Target, a DUF86 domain-containing protein from Bacteroidales: MSYKHQDRVVQTLQQIEKAILLLEEWNKSVCCADDYLLTPEGTRNLAASCMLVEAIGEAYKKIDAMTDGELLPLYPSIPWKAVKGIRDHIAHGYFEIDADIIYETIKNDLSPLLEATRFFLNKVLK

Starting minibinder: MSPLLRRLFAFFLSRESRSEDFEDTLRGLAEDFQEMLDIFGDGNDDDDDDDDDLFFDDIYDFVSYIKSF

Modelled complex:
């Protein structure tokens, strides 16, 4: 472990882990993208999930900066450019919130990201 | 208010029925956002030069607005 911001990196990774677990909990009963659109509860969940996905992306941008680009490549199976850039896809002023993108992110991408986050925590804490 | 938060608010309004459920749904969303702030916001107080400070400031502003009702 050779990162000069080690305490801050650990803290941020712990925040990301908590955020991923919360996002999984919020969406455990979501079966398809249309679930976000059919009810007020689904629409609330879509908005909250979108913001939490953005928060996770911003946190990984911070990790990448604090580690001088040296940590994330240690887990190369994650498309880190996409993770760090998720805000740009969501925050553009021309976009509606895309329920399909949020659904696919939650369904397919959270579990691998959680594994990567735990891998980094083990590496940095040792 | 950030462009993203304005988009989320407008999107939410466009899909919400015009009933008591709308106000309750906004309060629920504020609770969800407060959970996000509990995870990330405390860390931001300790890191004033963070790139994502504006993002969490917008979330804080939304929660504060809903609580003011």
């Amino acid at each position: 472990m050779s990162y000069k911001h080690q305490d801050r990196v650990v803290q941020t990774l712990q925040q990301i882990e908590k955020a991923i677990l919360l996002l999984e909990e919020w969406n455990k009963s979501v079966c398809c993208a249309d679930d976000y659109l059919l009810t007020p509860e689904g629409t609330r969940n879509l908005a909250a999930s979108c913001m939490l996905v953005e928060a996770i992306g911003e946190a990984y941008k911070k990790i990448d900066a604090m580690t001088d680009g040296e940590l994330l490549p240690l887990y190369p199976s994650i498309p880190w450019k996409a993770v760090k850039g998720i805000r740009d896809h969501i925050a553009h002023g021309y976009f509606e919130i895309d329920a399909d993108i949020i659904y696919e992110t939650i369904k397919n991408d959270l579990s691998p990201l959680l594994e990567a986050t735990r891998f980094f925590l083990n590496k940095v804490l040792k | 208010m950030s462009p993203l938060l304005r988009r989320l608010f407008a999107f939410f309004l466009s899909r919400e029925s015009r009933s008591e459920d709308f106000e309750d749904t906004l309060r629920g969303l504020a609770e969800d956002f407060q959970e996000m702030l509990d995870i990330f916001g405390d860390g931001n107080d300790d890191d004033d030069d963070d790139d994502d400070d504006l993002f969490f400031d917008d979330i804080y502003d939304f929660v504060s607005y809903i609580k003011s009702f």

The site is mostly helical. The binder's first helix lies against target T43, A47 and M51, its second runs from target R44 to Q15, and its third rests on target M51 and A55. All structures and binding effects here are computed, not measured. Replacements are always in the binder, and each variant is compared with the current lead, initially the starting design.

## Positions 11, 35 and 59

What does F11E+E35D+I59L do? It underperforms in silico. F11 packs against target T43, L46 and I97, whereas glutamate only grazes target F95. D35 and L59 also loosen their contacts, with target L22 and M51 respectively. Trading a ring for a charge on a largely nonpolar patch is a plausible cause, though all three positions give something up.

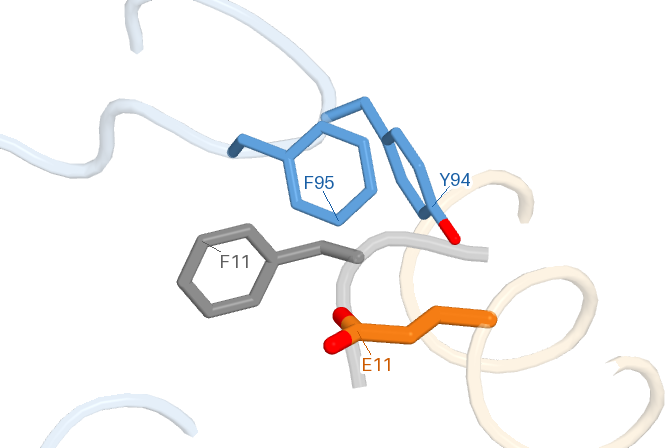
F11E near target Y94 and F95, with the old binder laid onto the new pose, the old side chain gray, the new one orange and target residues blue. Each close-up shows one of several predicted models, with close polar atoms joined by dashes; the text goes by what most predictions agree on, which may be fewer bonds.

## Positions 35 and 43

How does E35M+G43L fare? Predicted binding is about the same. Methionine covers target L22 as glutamate does, and L43 gives the binder's loop a new contact with target K62. That brings no evident gain, and the lead stays.

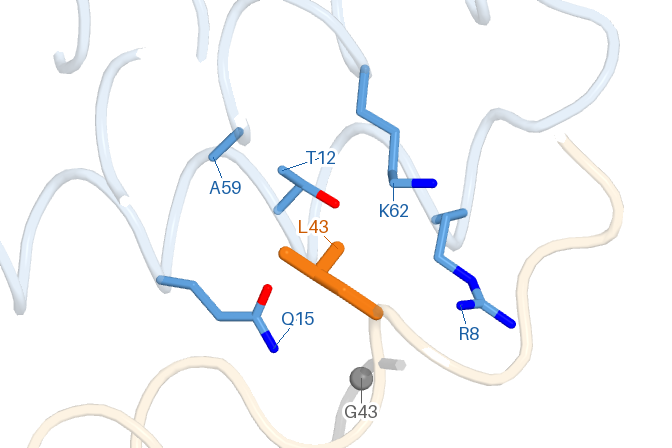
G43L near target Q15, A59 and K62, with the old binder laid onto the new pose.

## Positions 4 and 28

What about L4F+G28V? This is a poorer predicted binder, with no reliable pose. In the lead, L4 touches target M51 and the backbone of G28 hydrogen-bonds to target R44. Both replacements add bulk, so crowding is possible, but there are no dependable contacts to confirm it.

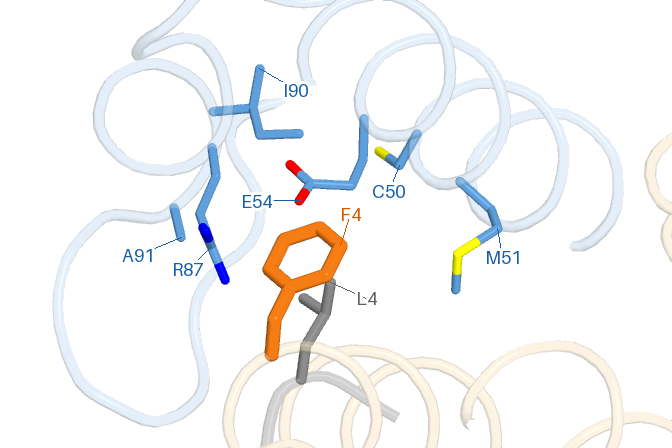
L4F beside target C50, M51 and E54.

## Positions 7 and 33

Where does R7Y+F33Q land? Predicted binding is much weaker, and the placement is uncertain. R7 only brushes the target loop from G93 to F95, while F33 sits against target A48 and M51. Polar glutamine may be a poor substitute on that greasy surface, although the tyrosine could contribute too.

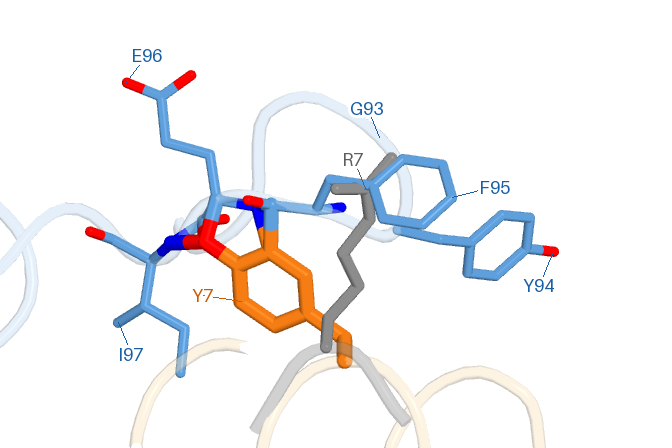
R7Y beside the target stretch from G93 to I97.

## Positions 15 and 43

Does R15F+G43R change things? The variant roughly ties the lead in silico and is not kept. The new ring retains target T43 and exchanges target L37 for T39 and P40. Binder R43 places a positive charge near target K62, and contacts with target R8, W26 and R44 slip elsewhere. Gains and losses may cancel.

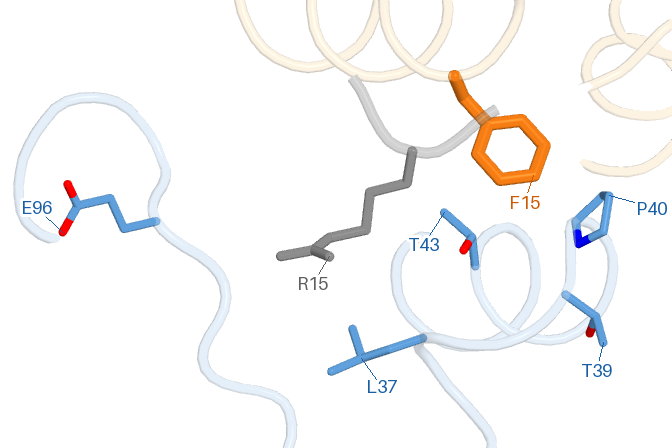
R15F among target L37, T39, P40 and T43.

## Positions 35 and 40

What comes of E35I+F40Y? It underperforms in silico and yields no trustworthy pose. In the lead, E35 lies against target L22, and F40 fits against target Q15, A19 and A55. Tyrosine's hydroxyl may lack room or a partner there, but its effect cannot be separated from the isoleucine's.

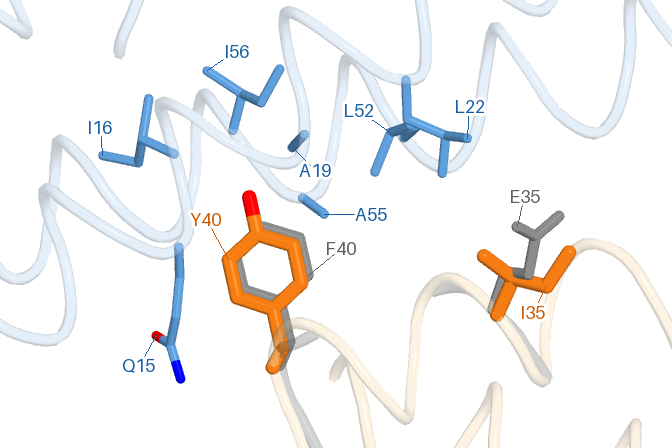
F40Y and E35I, with target Q15, A19, L22 and A55.

## Positions 15 and 59

How does R15L+I59T compare? Predicted binding is weaker. Leucine keeps target T43 but loses target L37, while threonine still touches target M51. Elsewhere, a salt bridge from binder D47 to target R8 disappears and one from binder D53 to target K62 forms. These mixed shifts single out no cause.

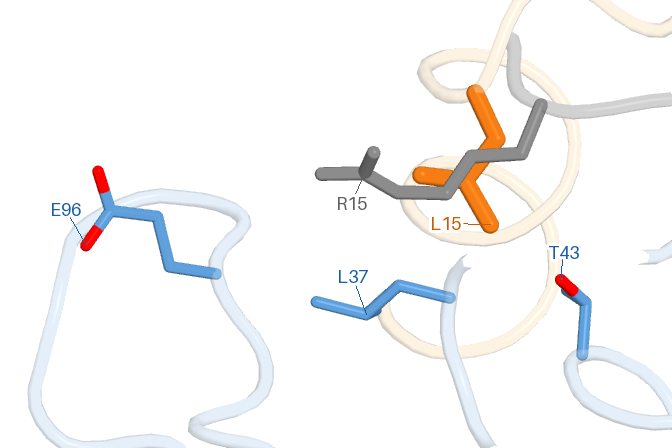
R15L with target L37, T43 and E96.

## Positions 15, 39 and 52

And R15L+I39Y+D52S? This is a far poorer predicted binder whose pose is unresolved. R15L again removes the arginine lying on target L37 and T43, and D52 has only a glancing contact with target E58 to lose. I39 nestles among target Q15, K18, A19 and L22, where a rigid ring may not fit.

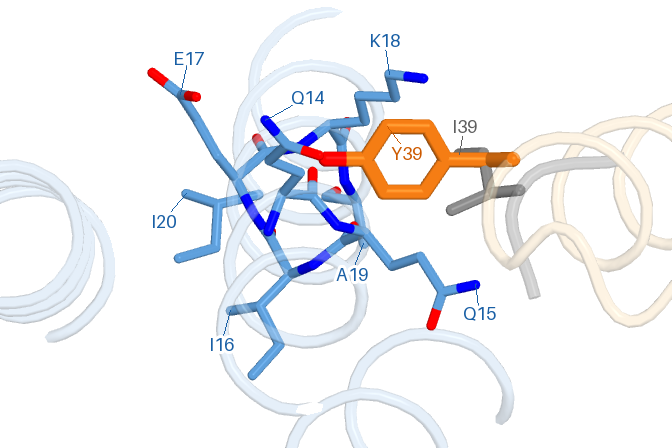
I39Y near target Q15, K18 and A19, with the variant laid onto the earlier design's pose.

## Positions 8, 39 and 55

What happens with L8Y+I39F+F55W? Predicted binding is much weaker, with no dependable placement. All three side chains grow at sites that are already occupied: L8 against target A47 and M51, I39 against the target helix bearing A19, and F55 against target M51, E54 and A55. Overpacking is a reasonable inference.

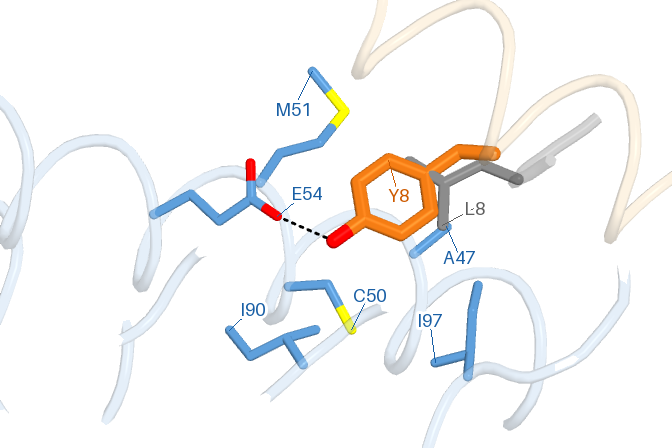
L8Y among target A47, C50, M51 and I97.

## Positions 8 and 16

What is the effect of L8V+E16V? It outperforms by a wide margin in silico and becomes the current lead. V8 holds target A47 and M51 with less bulk, while V16 keeps target P40 and adds target T43. Binder L5 and T25 gain contacts with target M51 and P40 respectively, though M36, D47 and I59 lose some. Compact nonpolar side chains may seat the first helix better, but neither valine is tested alone.

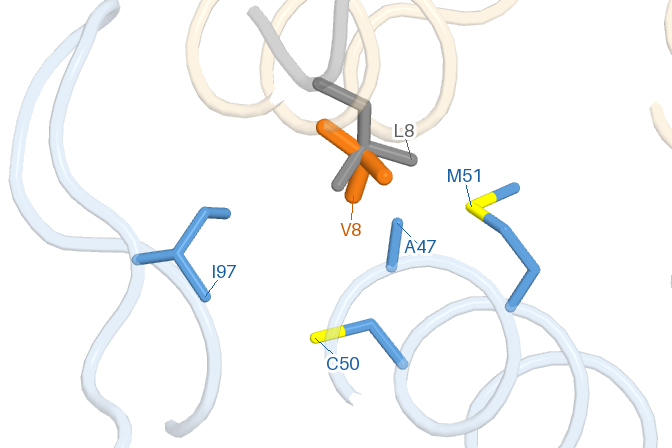
L8V with target A47, C50, M51 and I97.

## Positions 15, 33 and 48

How does R15K+F33V+D48N perform? It is a poorer predicted binder. In the current lead, R15 packs against target L37 and T43 and hydrogen-bonds to the backbone of the former. Lysine preserves the charge but only the target T43 contact. V33 scarcely reaches target M51, and position 48 stays marginal beside target R8. Lost reach at 15 and 33 probably matters.

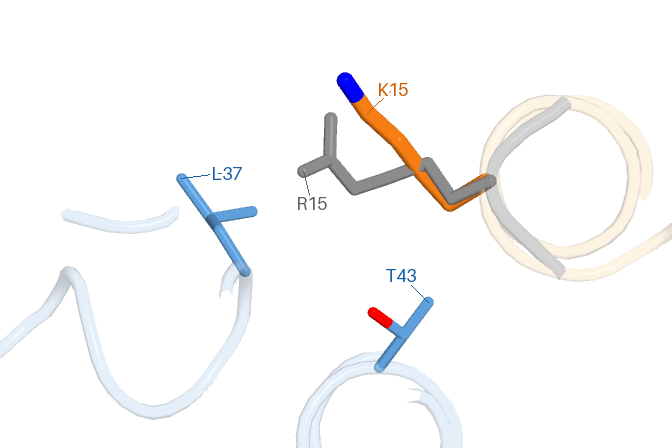
R15K beside target L37 and T43.

## Positions 15 and 55

What does R15S+F55M bring? It underperforms heavily in silico. Little serine loses the hydrogen bond to target L37 and just skims target T43. M55 makes no lasting contact where phenylalanine covers target M51, E54 and A55. Binder L4 and V8 also leave target M51, suggesting a wider shift in seating.

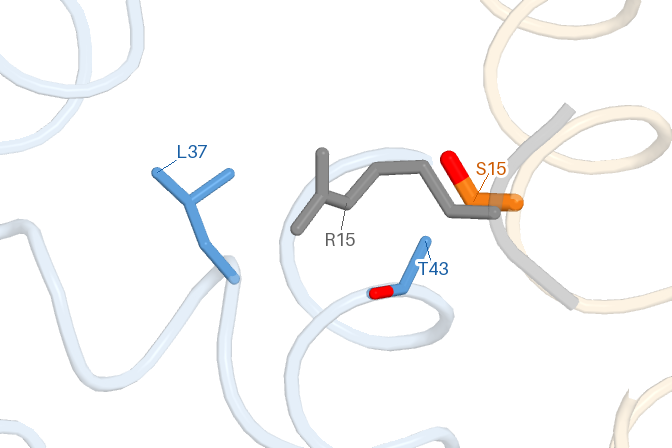
R15S beside target L37 and T43.

## Positions 29 and 40

How does L29F+F40M turn out? Predicted binding is much weaker. F29 meets the same target R44, A47 and A48 as leucine. M40 gains a backbone hydrogen bond to target Q15 but gives up target A19, and binder T25 loses target R44. Such modest contact changes do not explain so large a drop.

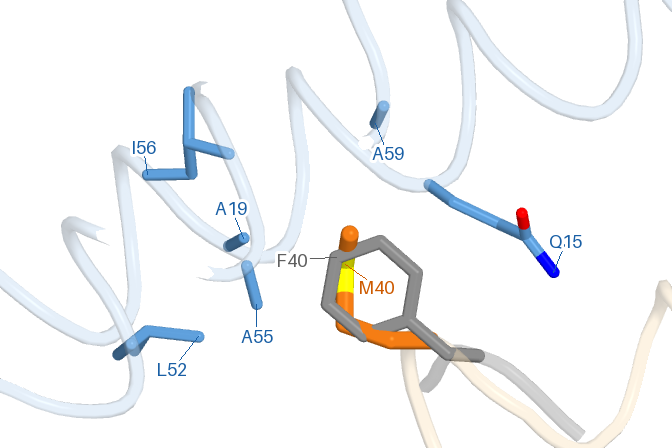
F40M near target Q15, A19 and A55.

## Positions 7 and 40

What follows from R7L+F40A? The variant is a far poorer predicted binder and has no credible pose. In the current lead, R7 hydrogen-bonds to the backbone of target G93 and rests on target Y94. Leucine's side chain cannot make that bond, and alanine probably leaves a gap where F40 meets target Q15, A19 and A55.

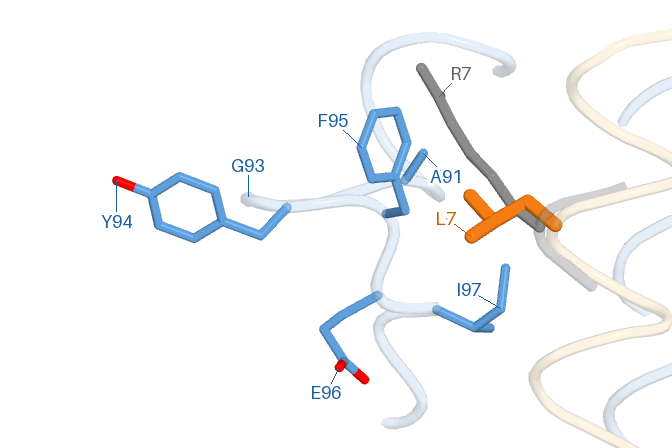
R7L beside target G93, Y94 and F95.

## Positions 52, 53 and 55

Where does D52L+D53Q+F55M leave things? It outperforms in silico and is carried forward as the current lead. D52 has no stable target contact, but leucine there packs against target A55, E58 and A59. Q53, like D53, stays clear of the target, and M55 now matches phenylalanine's contacts with target M51, E54 and A55.

The new leucine packing is the likeliest benefit, and shedding two negative charges may also suit this acidic target face. Methionine's contacts evidently depend on context, since it makes no steady ones alongside R15S.

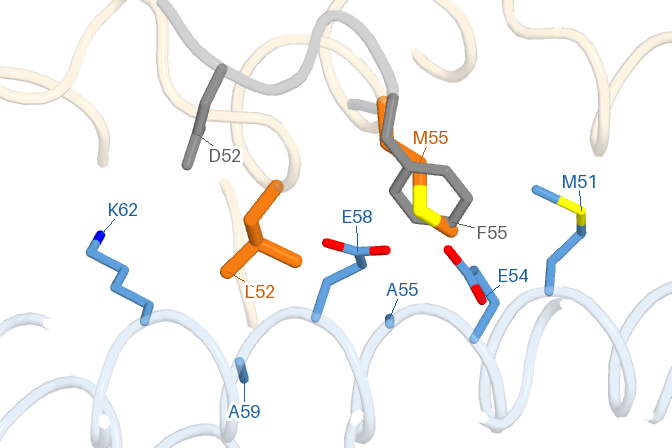
F55M and D52L against target M51, E54, A55, E58 and A59.

## Positions 8, 33 and 42

What does V8A+F33R+D42Y yield? Predicted binding is much weaker. Alanine loses target M51 and only skims target A47, while R33 gives up the ring's contact with target M51. Position 42 makes no steady target contact either way. Binder L4 leaves target M51 too, so uncovering that methionine is a likely cost.

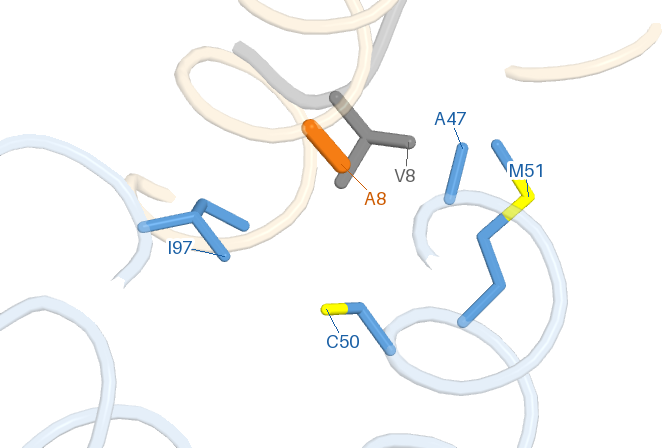
V8A with target A47, C50, M51 and I97.

## Positions 10, 33 and 40

And what of A10K+F33H+F40I? It underperforms badly in silico, and its pose is uncertain. Lysine puts a long, charged chain where A10 touches target F95. Histidine is more polar than the F33 lying on target M51, and branched isoleucine replaces the flat F40 ring by target A19 and A55. Any of these could disturb the fit.

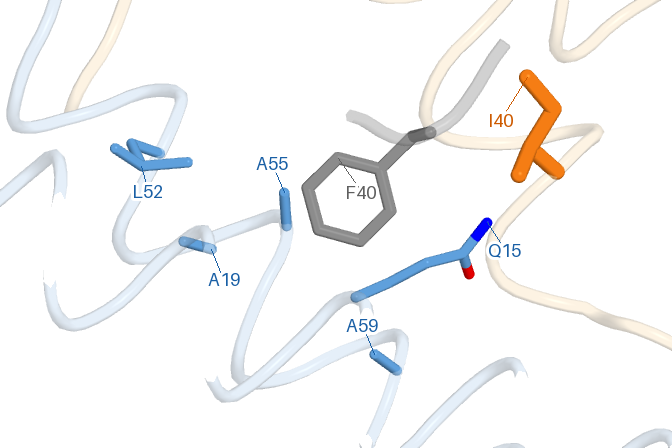
F40I near target Q15, A19 and A55, with the variant laid onto the earlier design's pose.

## Positions 33 and 55

How does F33Y+M55A do? It is a poorer predicted binder. Y33 keeps target M51, adds packing with target A47 and A48, and hydrogen-bonds to the target A47 backbone. Alanine at binder position 55, however, loses methionine's hold on target M51, E54 and A55. That loss may outweigh the additions, leaving tyrosine's own effect unknown.

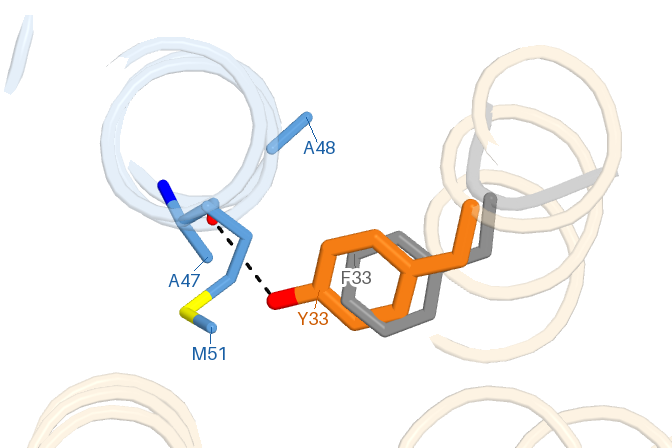
F33Y beside target A47, A48 and M51.

## The design and its target

The best design overall carries L8V+E16V+D52L+D53Q+F55M. It is a far better predicted binder than the start, with a confidently modelled interface.

Its sequence: MSPLLRRVFAFFLSRVSRSEDFEDTLRGLAEDFQEMLDIFGDGNDDDDDDDLQLMFDDIYDFVSYIKSF

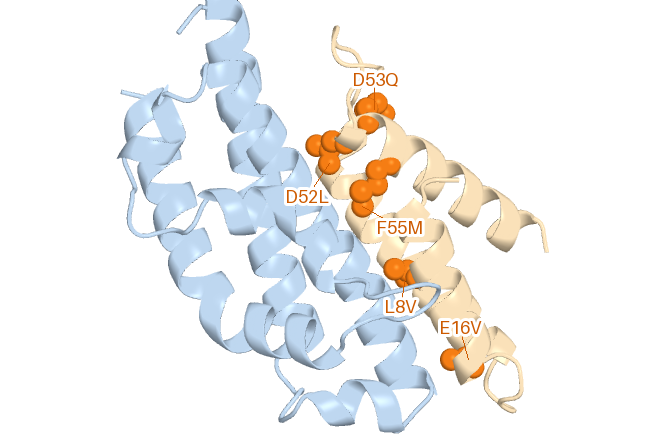
The final complex, with the target pale blue, the binder pale orange and side chains that differ from the start as orange spheres.

The predictions favor nonpolar coverage of target M51 from all three binder helices, through L4, L5, V8, F33, M36 and M55. Size seems to matter: the best design has valine at binder positions 8 and 16, leucine at 52, and a substantial hydrophobic side chain at 55. Binder F11 covers target L46 and I97, while I39 and F40 fill the surface around target Q15 and A19.

Polar contacts complete the modelled interface. Binder D32 and D50 form salt bridges with target R44 and K62 respectively, and binder R15 reaches the target L37 backbone, although a variant with phenylalanine there holds level.

Because replacements always come in groups, the cautions are inferences. The predictions favor keeping phenylalanine at binder positions 33 and 40, and avoiding charge at 11, rings at 8 and 39, and very small side chains at 8, 15 and 55.